The target was a RelE/StbE family addiction module toxin from the Parcubacteria group.

Target sequence: MYRIVYTRKFLKDFKKCSKSGISFREKLNEVIELLGSGSTLPEKYKDHKLNGEWEGYRECHILFDLLLVYKYCDKNVELVTLDTHDALF

Starting nanobody, numbered sequentially along the chain: DVQLQESGGGLVQAGGSLRLSCAASGSTISKYNAGWWRQAPGKEREFVARIRTSGSIRLADSVKGRFTISIDSAENTLALQMNRLKPEDTAVYYCFAVSYPLYWGQGTQVTVSS

Computed backbone of the complex, before any changes:
């Protein structure tokens, strides 16, 4: 199993994304479970590699317009940020 | 923080039953999506079962009708009842709990002999 690293940036973004959204929490929890297990994410999360300044990172869709940026590194999965597509790119 | 301790693994004959337990400390297990993943030697990890904070349950197709997942609120434990065990159920079983952050147990070995 992978250890999840919750970066300071991710923690700040998580607080901003509102903790009251049931759909957000359930989808984030499922993605975190899957990343921790090392499993491939289901197609609905549109998981893929990033390019350019984000080379070596991956992103997936937690909500329609909310992306999780993350990276596998050795035995860890680093959660880097949560933000909208426009804010990230 | 939550600590998870698995127990109940062991060696069992095909067709037999085992009950795995995952004792939680540091928080109430029902506040988390909780469940089990397993890994057999030389294979990728496999989802087994999950119970959500809503109480809704999902089982992997491979264990449907044979495995039952439940929470004992009084003991603060997650349980996996495994019936009609098959050799392909042989694996290390890991319990997890997630509601940001994710916690894993250490794993318990289940070996099913033919």
């Amino acid at each position: 199993m992978y250890r999840i690293v919750y970066t300071r940036k991710f923690l700040k973004d998580f607080k901003k994304c509102s903790k009251s959204g049931i759909s957000f929490r359930e989808k984030l929890n499922e993605v975190i479970e899957l990343l921790g297990s090392g499993s491939t994410l289901p197609e609905k999360y549109k998981d893929h590699k990033l390019n350019g300044e984000w080379e070596g990172y991956r992103e997936c869709h937690i909500l329609f317009d909310l992306l999780l940026v993350y990276k596998y590194c050795d035995k860890n999965v680093e959660l880097v940020t949560l933000d909208t597509h426009d804010a990230l790119f | 923080d939550v600590q998870l301790q698995e127990s109940g693994g062991g060696l069992v004959q095909a067709g037999g039953s085992l009950r795995l337990s995952c004792a939680a400390s540091g928080s109430t297990i029902s506040k988390y999506n909780a469940g089990w993943w397993r890994q057999a030697p030389g294979k990728e990890r496999e989802f087994v079962a999950r119970i959500r904070t809503s109480g809704s349950i999902r089982l992997a197709d491979s264990v449907k009708g044979r495995f039952t997942i439940s929470i004992d609120s009084a003991e603060n434990t997650l349980a996996l009842q495994m019936n009609r065990l098959k050799p392909e159920d042989t694996a290390v079983y890991y319990c997890f709990a997630v509601s940001y952050p994710l916690y894993w147990g250490q794993g318990t070995q289940v070996t099913v002999s033919s």

All structures and binding outcomes here were computed, and none was measured.

Trial 1 made the swap V98L in the binder's CDR3 loop and gave a predicted loss. Val98 had rested against target Asn29 and Ile32, both on a helix. The leucine variant could not be placed reliably, so its contacts were unknown, but the longer side chain may have crowded that helix.

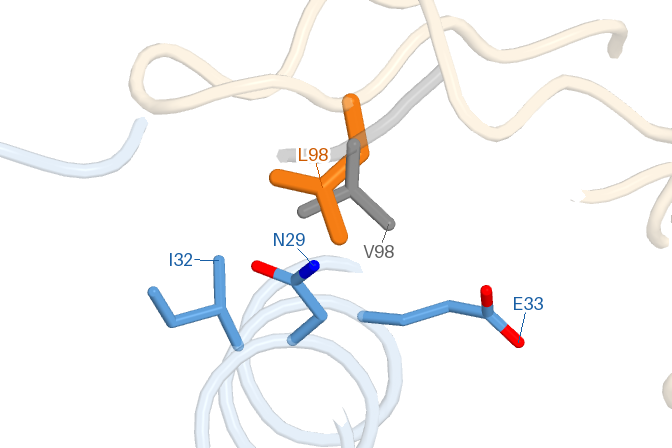
V98L is shown with the old side chain gray, the new one orange, and target Asn29, Ile32 and Glu33 blue. In every panel, a dashed line is a polar contact in that particular model; the text follows the consensus of the predictions, so the two can differ.

Trial 2, F96Y in CDR3 of the starting design, also brought a predicted loss. The binder's Phe96 had lain against target Glu33, and no dependable arrangement emerged with tyrosine. Tyrosine adds only a hydroxyl, which perhaps lacked either room or a suitable hydrogen-bonding partner.

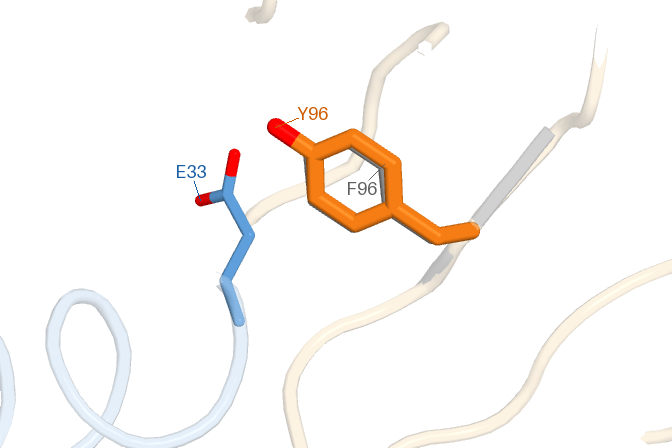
F96Y is overlaid on the earlier design's pose, beside target Glu33.

In trial 3, V98D produced a predicted loss. Aspartate put a negative charge where valine had met target Asn29 and Ile32, and the modelled complex became uncertain. Taking a charge out of water is costly, and a nonpolar neighbour like isoleucine would probably have offered little in return.

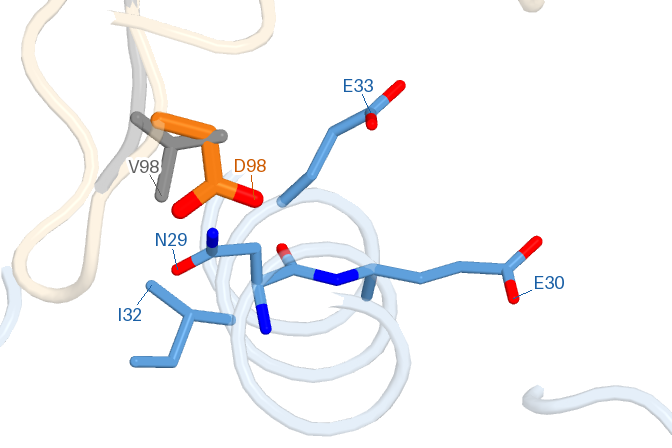
V98D is superimposed on the earlier pose, with target Asn29, Glu30, Ile32 and Glu33.

Trial 4 tried S99K in CDR3, with a predicted loss. The binder's Ser99 had only grazed target Arg25 and Asn29, and the lysine variant had no clear placement. A long, positive side chain near that arginine could have been repelled, so even a lightly engaged position may restrict what fits.

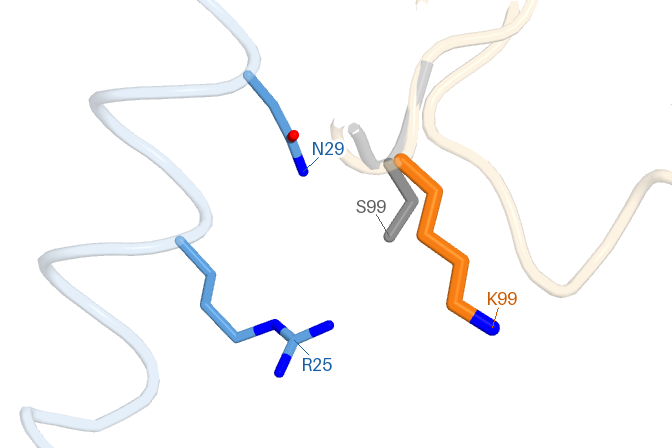
S99K appears with target Arg25 and Asn29.

Trial 5 introduced F96W, and a predicted loss followed. Phenylalanine's contact with target Glu33 gave way to a model too uncertain to interpret. Tryptophan kept the position aromatic, but its double ring may have been too bulky against the helix.

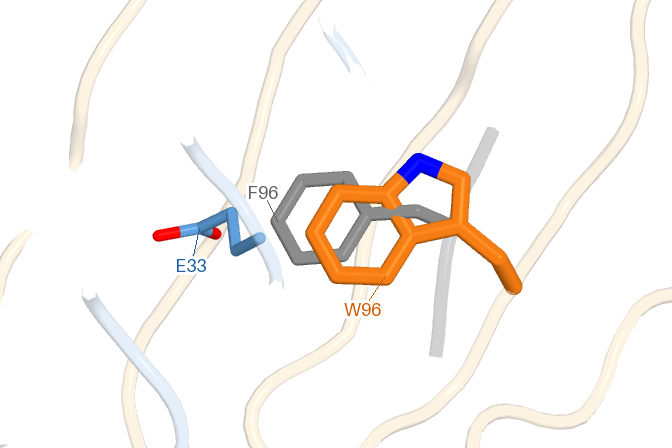
F96W is shown next to target Glu33.

F96E, in trial 6, was another predicted loss. It replaced the ring lying on target Glu33 with a second glutamate and left the binder's position unresolved. Repulsion between the acids and the removal of a broad packing surface were both plausible causes.

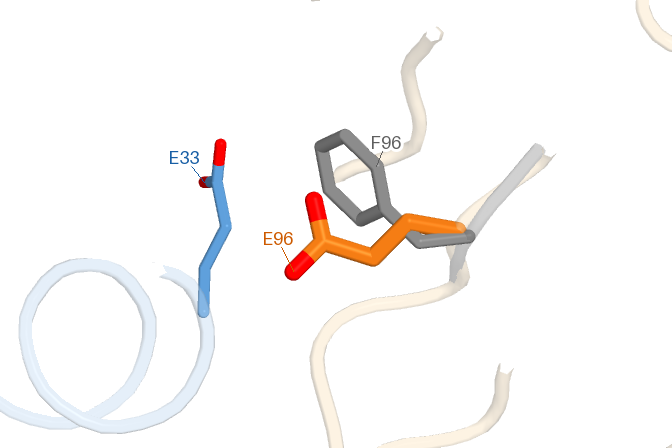
F96E is laid over the earlier pose, alongside target Glu33.

Trial 7 made the CDR3 swap P101R and registered a predicted loss, leaving the starting nanobody as the best design so far. Its Pro101 had leaned on Tyr6, in a strand of the target. No trustworthy contacts were available for arginine, whose flexible, charged side chain may have been a poorer partner for that aromatic ring.

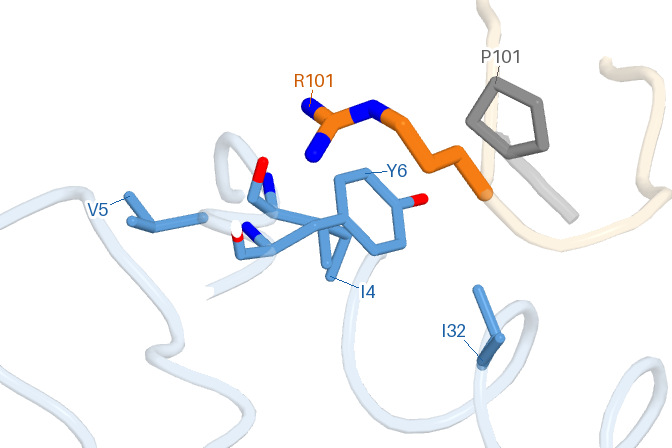
P101R is overlaid on the earlier pose, with target Ile4, Val5, Tyr6 and Ile32.

Trial 8 made the CDR1 swap S30T and registered a predicted gain. Threonine keeps serine's hydroxyl and adds a methyl group, but neither residue touched the target consistently, so the contacts did not explain the result. This variant became the best design so far, and Thr30 was carried forward.

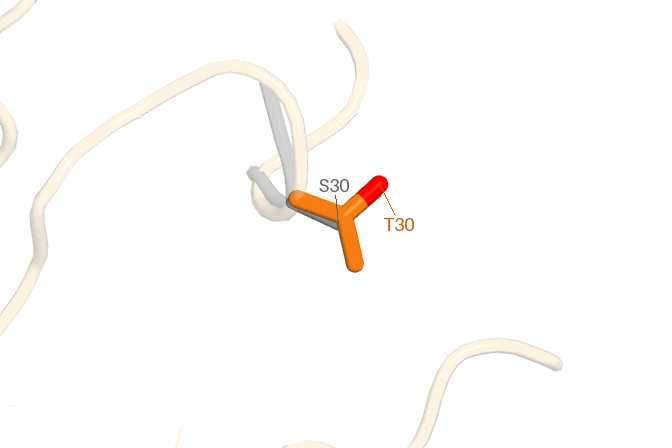
S30T is shown with no target residue near enough to draw.

Against that design, V98I in trial 9 gave a large predicted loss. Valine had fitted against target Asn29 and Ile32, whereas the isoleucine variant could not be positioned with confidence. Isoleucine retains valine's branching near the backbone and adds just one carbon. Together with the leucine result, this suggested a tight limit on size.

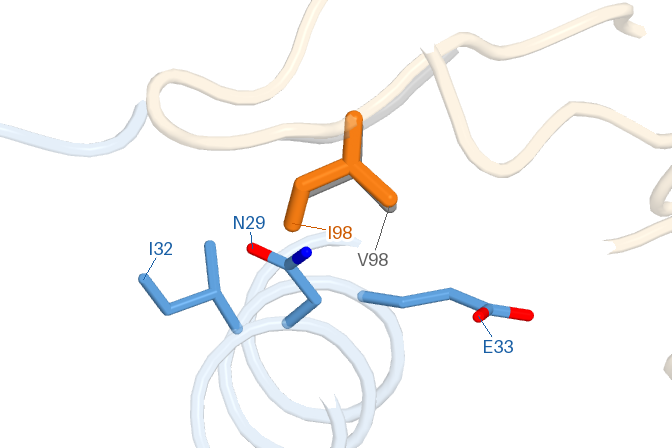
V98I appears beside target Asn29, Ile32 and Glu33.

Trial 10, L102N in CDR3, resulted in a large predicted loss. The binder's Leu102 had nestled against target Ile4 and Ile32 while its backbone hydrogen-bonded to target Tyr6. The variant yielded no reliable complex. Asparagine is close to leucine in size, so its polar amide was the likelier mismatch for this nonpolar patch between strand and helix.

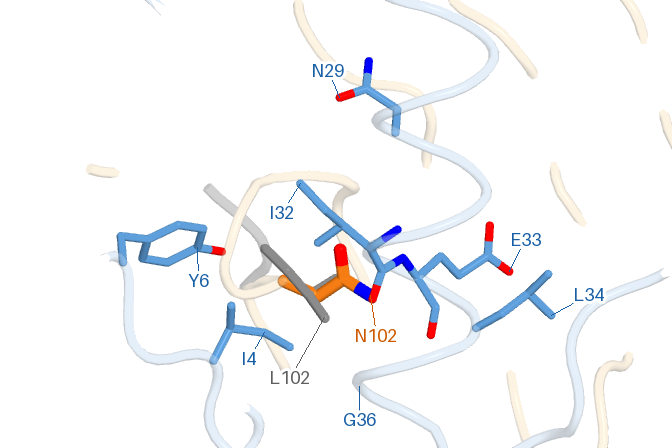
L102N is superimposed on the earlier pose, among target Ile4, Tyr6, Asn29, Ile32, Glu33, Leu34 and Gly36.

With R50S in CDR2, trial 11 saw a large predicted loss. The binder's Arg50 had formed a salt bridge with target Glu33, and with serine the binding arrangement was unclear. Serine has neither arginine's reach nor its charge, which suggested that this pairing helped anchor the nanobody on the helix.

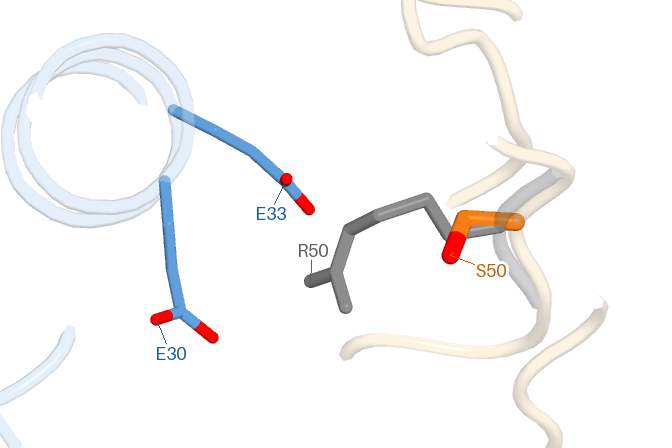
R50S is laid over the earlier pose, with target Glu30 and Glu33.

With Y100L in CDR3, trial 12 saw a predicted gain. The binder's Tyr100 had touched target Tyr6, Phe10, Leu11, Phe14 and Ile32, and its backbone had hydrogen-bonded to target Asn29. Leucine kept that bond and the packing against the aromatic residues, gave up Leu11 and Ile32, and added a backbone hydrogen bond to Tyr6. Elsewhere, binder Arg50 gained a salt bridge with target Glu30, while binder Pro101 lost its close contact with target Tyr6.

A smaller, wholly nonpolar side chain may have let the loop settle more comfortably into this hydrophobic patch. The best design so far now carried S30T+Y100L.

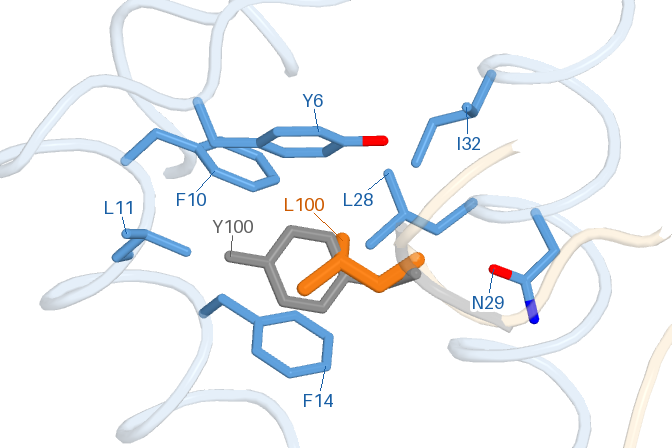
Y100L is shown among target Tyr6, Phe10, Leu11, Phe14, Leu28, Asn29 and Ile32.

Trial 13 added L102Y, for a large predicted loss. In the best design so far, Leu102 sat against target Ile32 and Glu33, but the tyrosine variant had no convincing placement. A long, rigid ring with a polar tip probably could not use the space that had accommodated leucine.

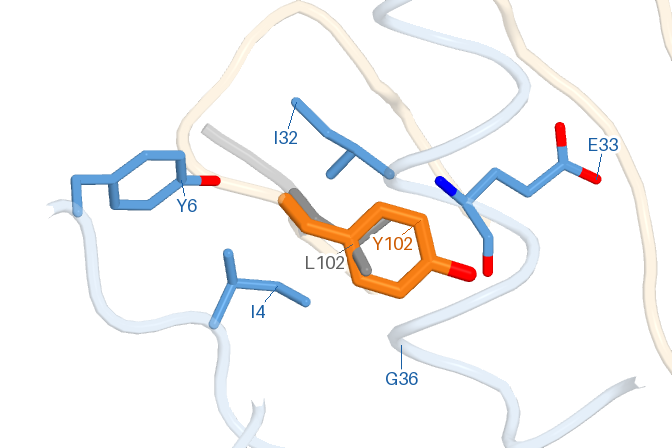
L102Y is overlaid on the earlier pose, with target Ile4, Tyr6, Ile32, Glu33 and Gly36.

L102D followed in trial 14, again with a large predicted loss. The model was too uncertain to show what replaced leucine's contacts with target Ile32 and Glu33. Aspartate would presumably have suited neither, bringing a charge to the nonpolar isoleucine and repelling the glutamate.

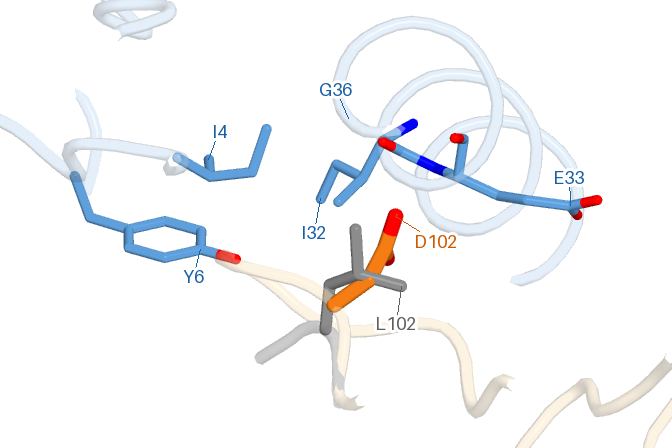
L102D is superimposed on the earlier pose, near target Ile4, Tyr6, Ile32, Glu33 and Gly36.

Trial 15 tried P101Y, and the outcome was a large predicted gain. The binder's Pro101 had by then only brushed target Tyr6, whereas the new tyrosine packed against it. Aromatic rings offer each other broad surfaces, which could explain why tyrosine helped where arginine, in an earlier design, had not. Proline's rigid backbone was apparently dispensable. The best design so far became S30T+Y100L+P101Y.

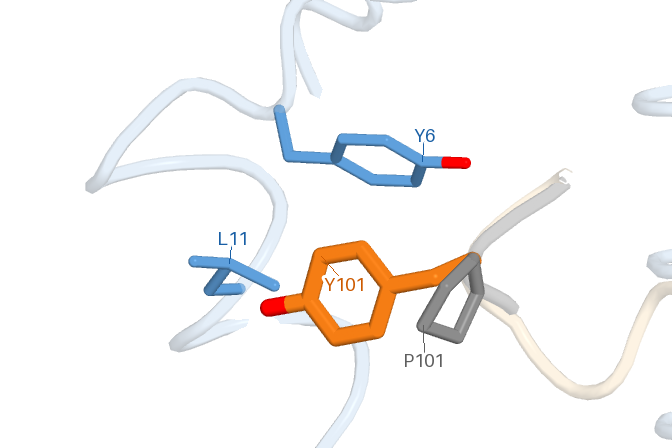
P101Y appears with target Tyr6 and Leu11.

Trial 16 applied F96W to this design and gave a predicted loss. Tryptophan lay against target Glu33 as phenylalanine had, and binder Leu102 picked up contact with target Ile4. However, binder Trp37 stopped packing against that glutamate, binder Arg50 lost its salt bridge to it, and binder Arg52 lost its salt bridge to target Glu30. The larger ring seemed to preserve its own contact at its neighbours' expense, consistent with the crowding proposed in trial 5. The swap was not kept.

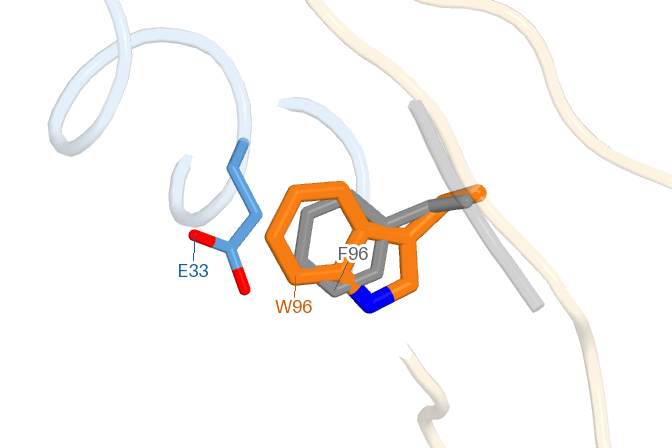
F96W is shown beside target Glu33.

The best design overall was S30T+Y100L+P101Y, a large predicted gain over the start, with a confidently modelled interface.

Final sequence: DVQLQESGGGLVQAGGSLRLSCAASGSTITKYNAGWWRQAPGKEREFVARIRTSGSIRLADSVKGRFTISIDSAENTLALQMNRLKPEDTAVYYCFAVSLYLYWGQGTQVTVSS

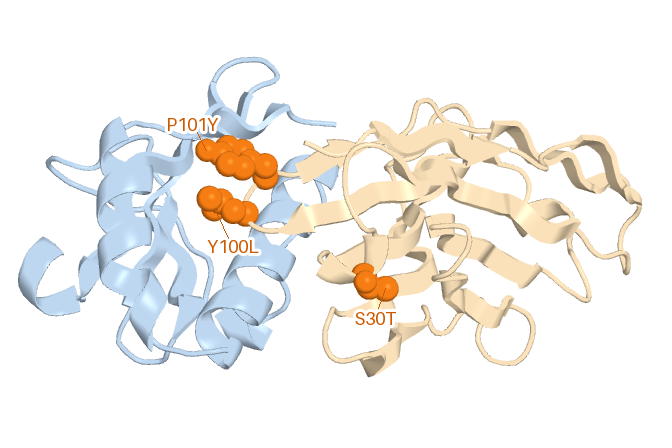
The whole final complex is shown with the target pale blue, the binder pale orange, and the side chains changed by S30T+Y100L+P101Y as orange spheres.

Against this target, the predictions favored a closely fitted, largely hydrophobic CDR3. Binder Leu100 suited the aromatic patch of target Tyr6, Phe10 and Phe14, and Tyr101 supplied a ring against that same Tyr6. Along the target helix bearing Asn29, Ile32 and Glu33, the binder did best with a plain aromatic ring at Phe96, a small nonpolar side chain at Val98 and a medium aliphatic one at Leu102. Binder Thr30 was also preferred, for no reason evident in the contacts.

The predictions also favored positive charge facing the helix's acidic residues, with binder Arg50 bridging to target Glu30 and Glu33. In the final model, binder Arg52 paired with target Glu30, binder Asn33 and Thr53 hydrogen-bonded to target Glu26, and the framework's Trp37, Arg45 and Trp104 added packing, although no swap tested these supporting positions. The changes to avoid in the binder were extra bulk at positions 96, 98 or 102, acidic side chains at those same sites, a polar amide at 102, positive charge at 99 or 101, and removal of the long, basic side chain at 50.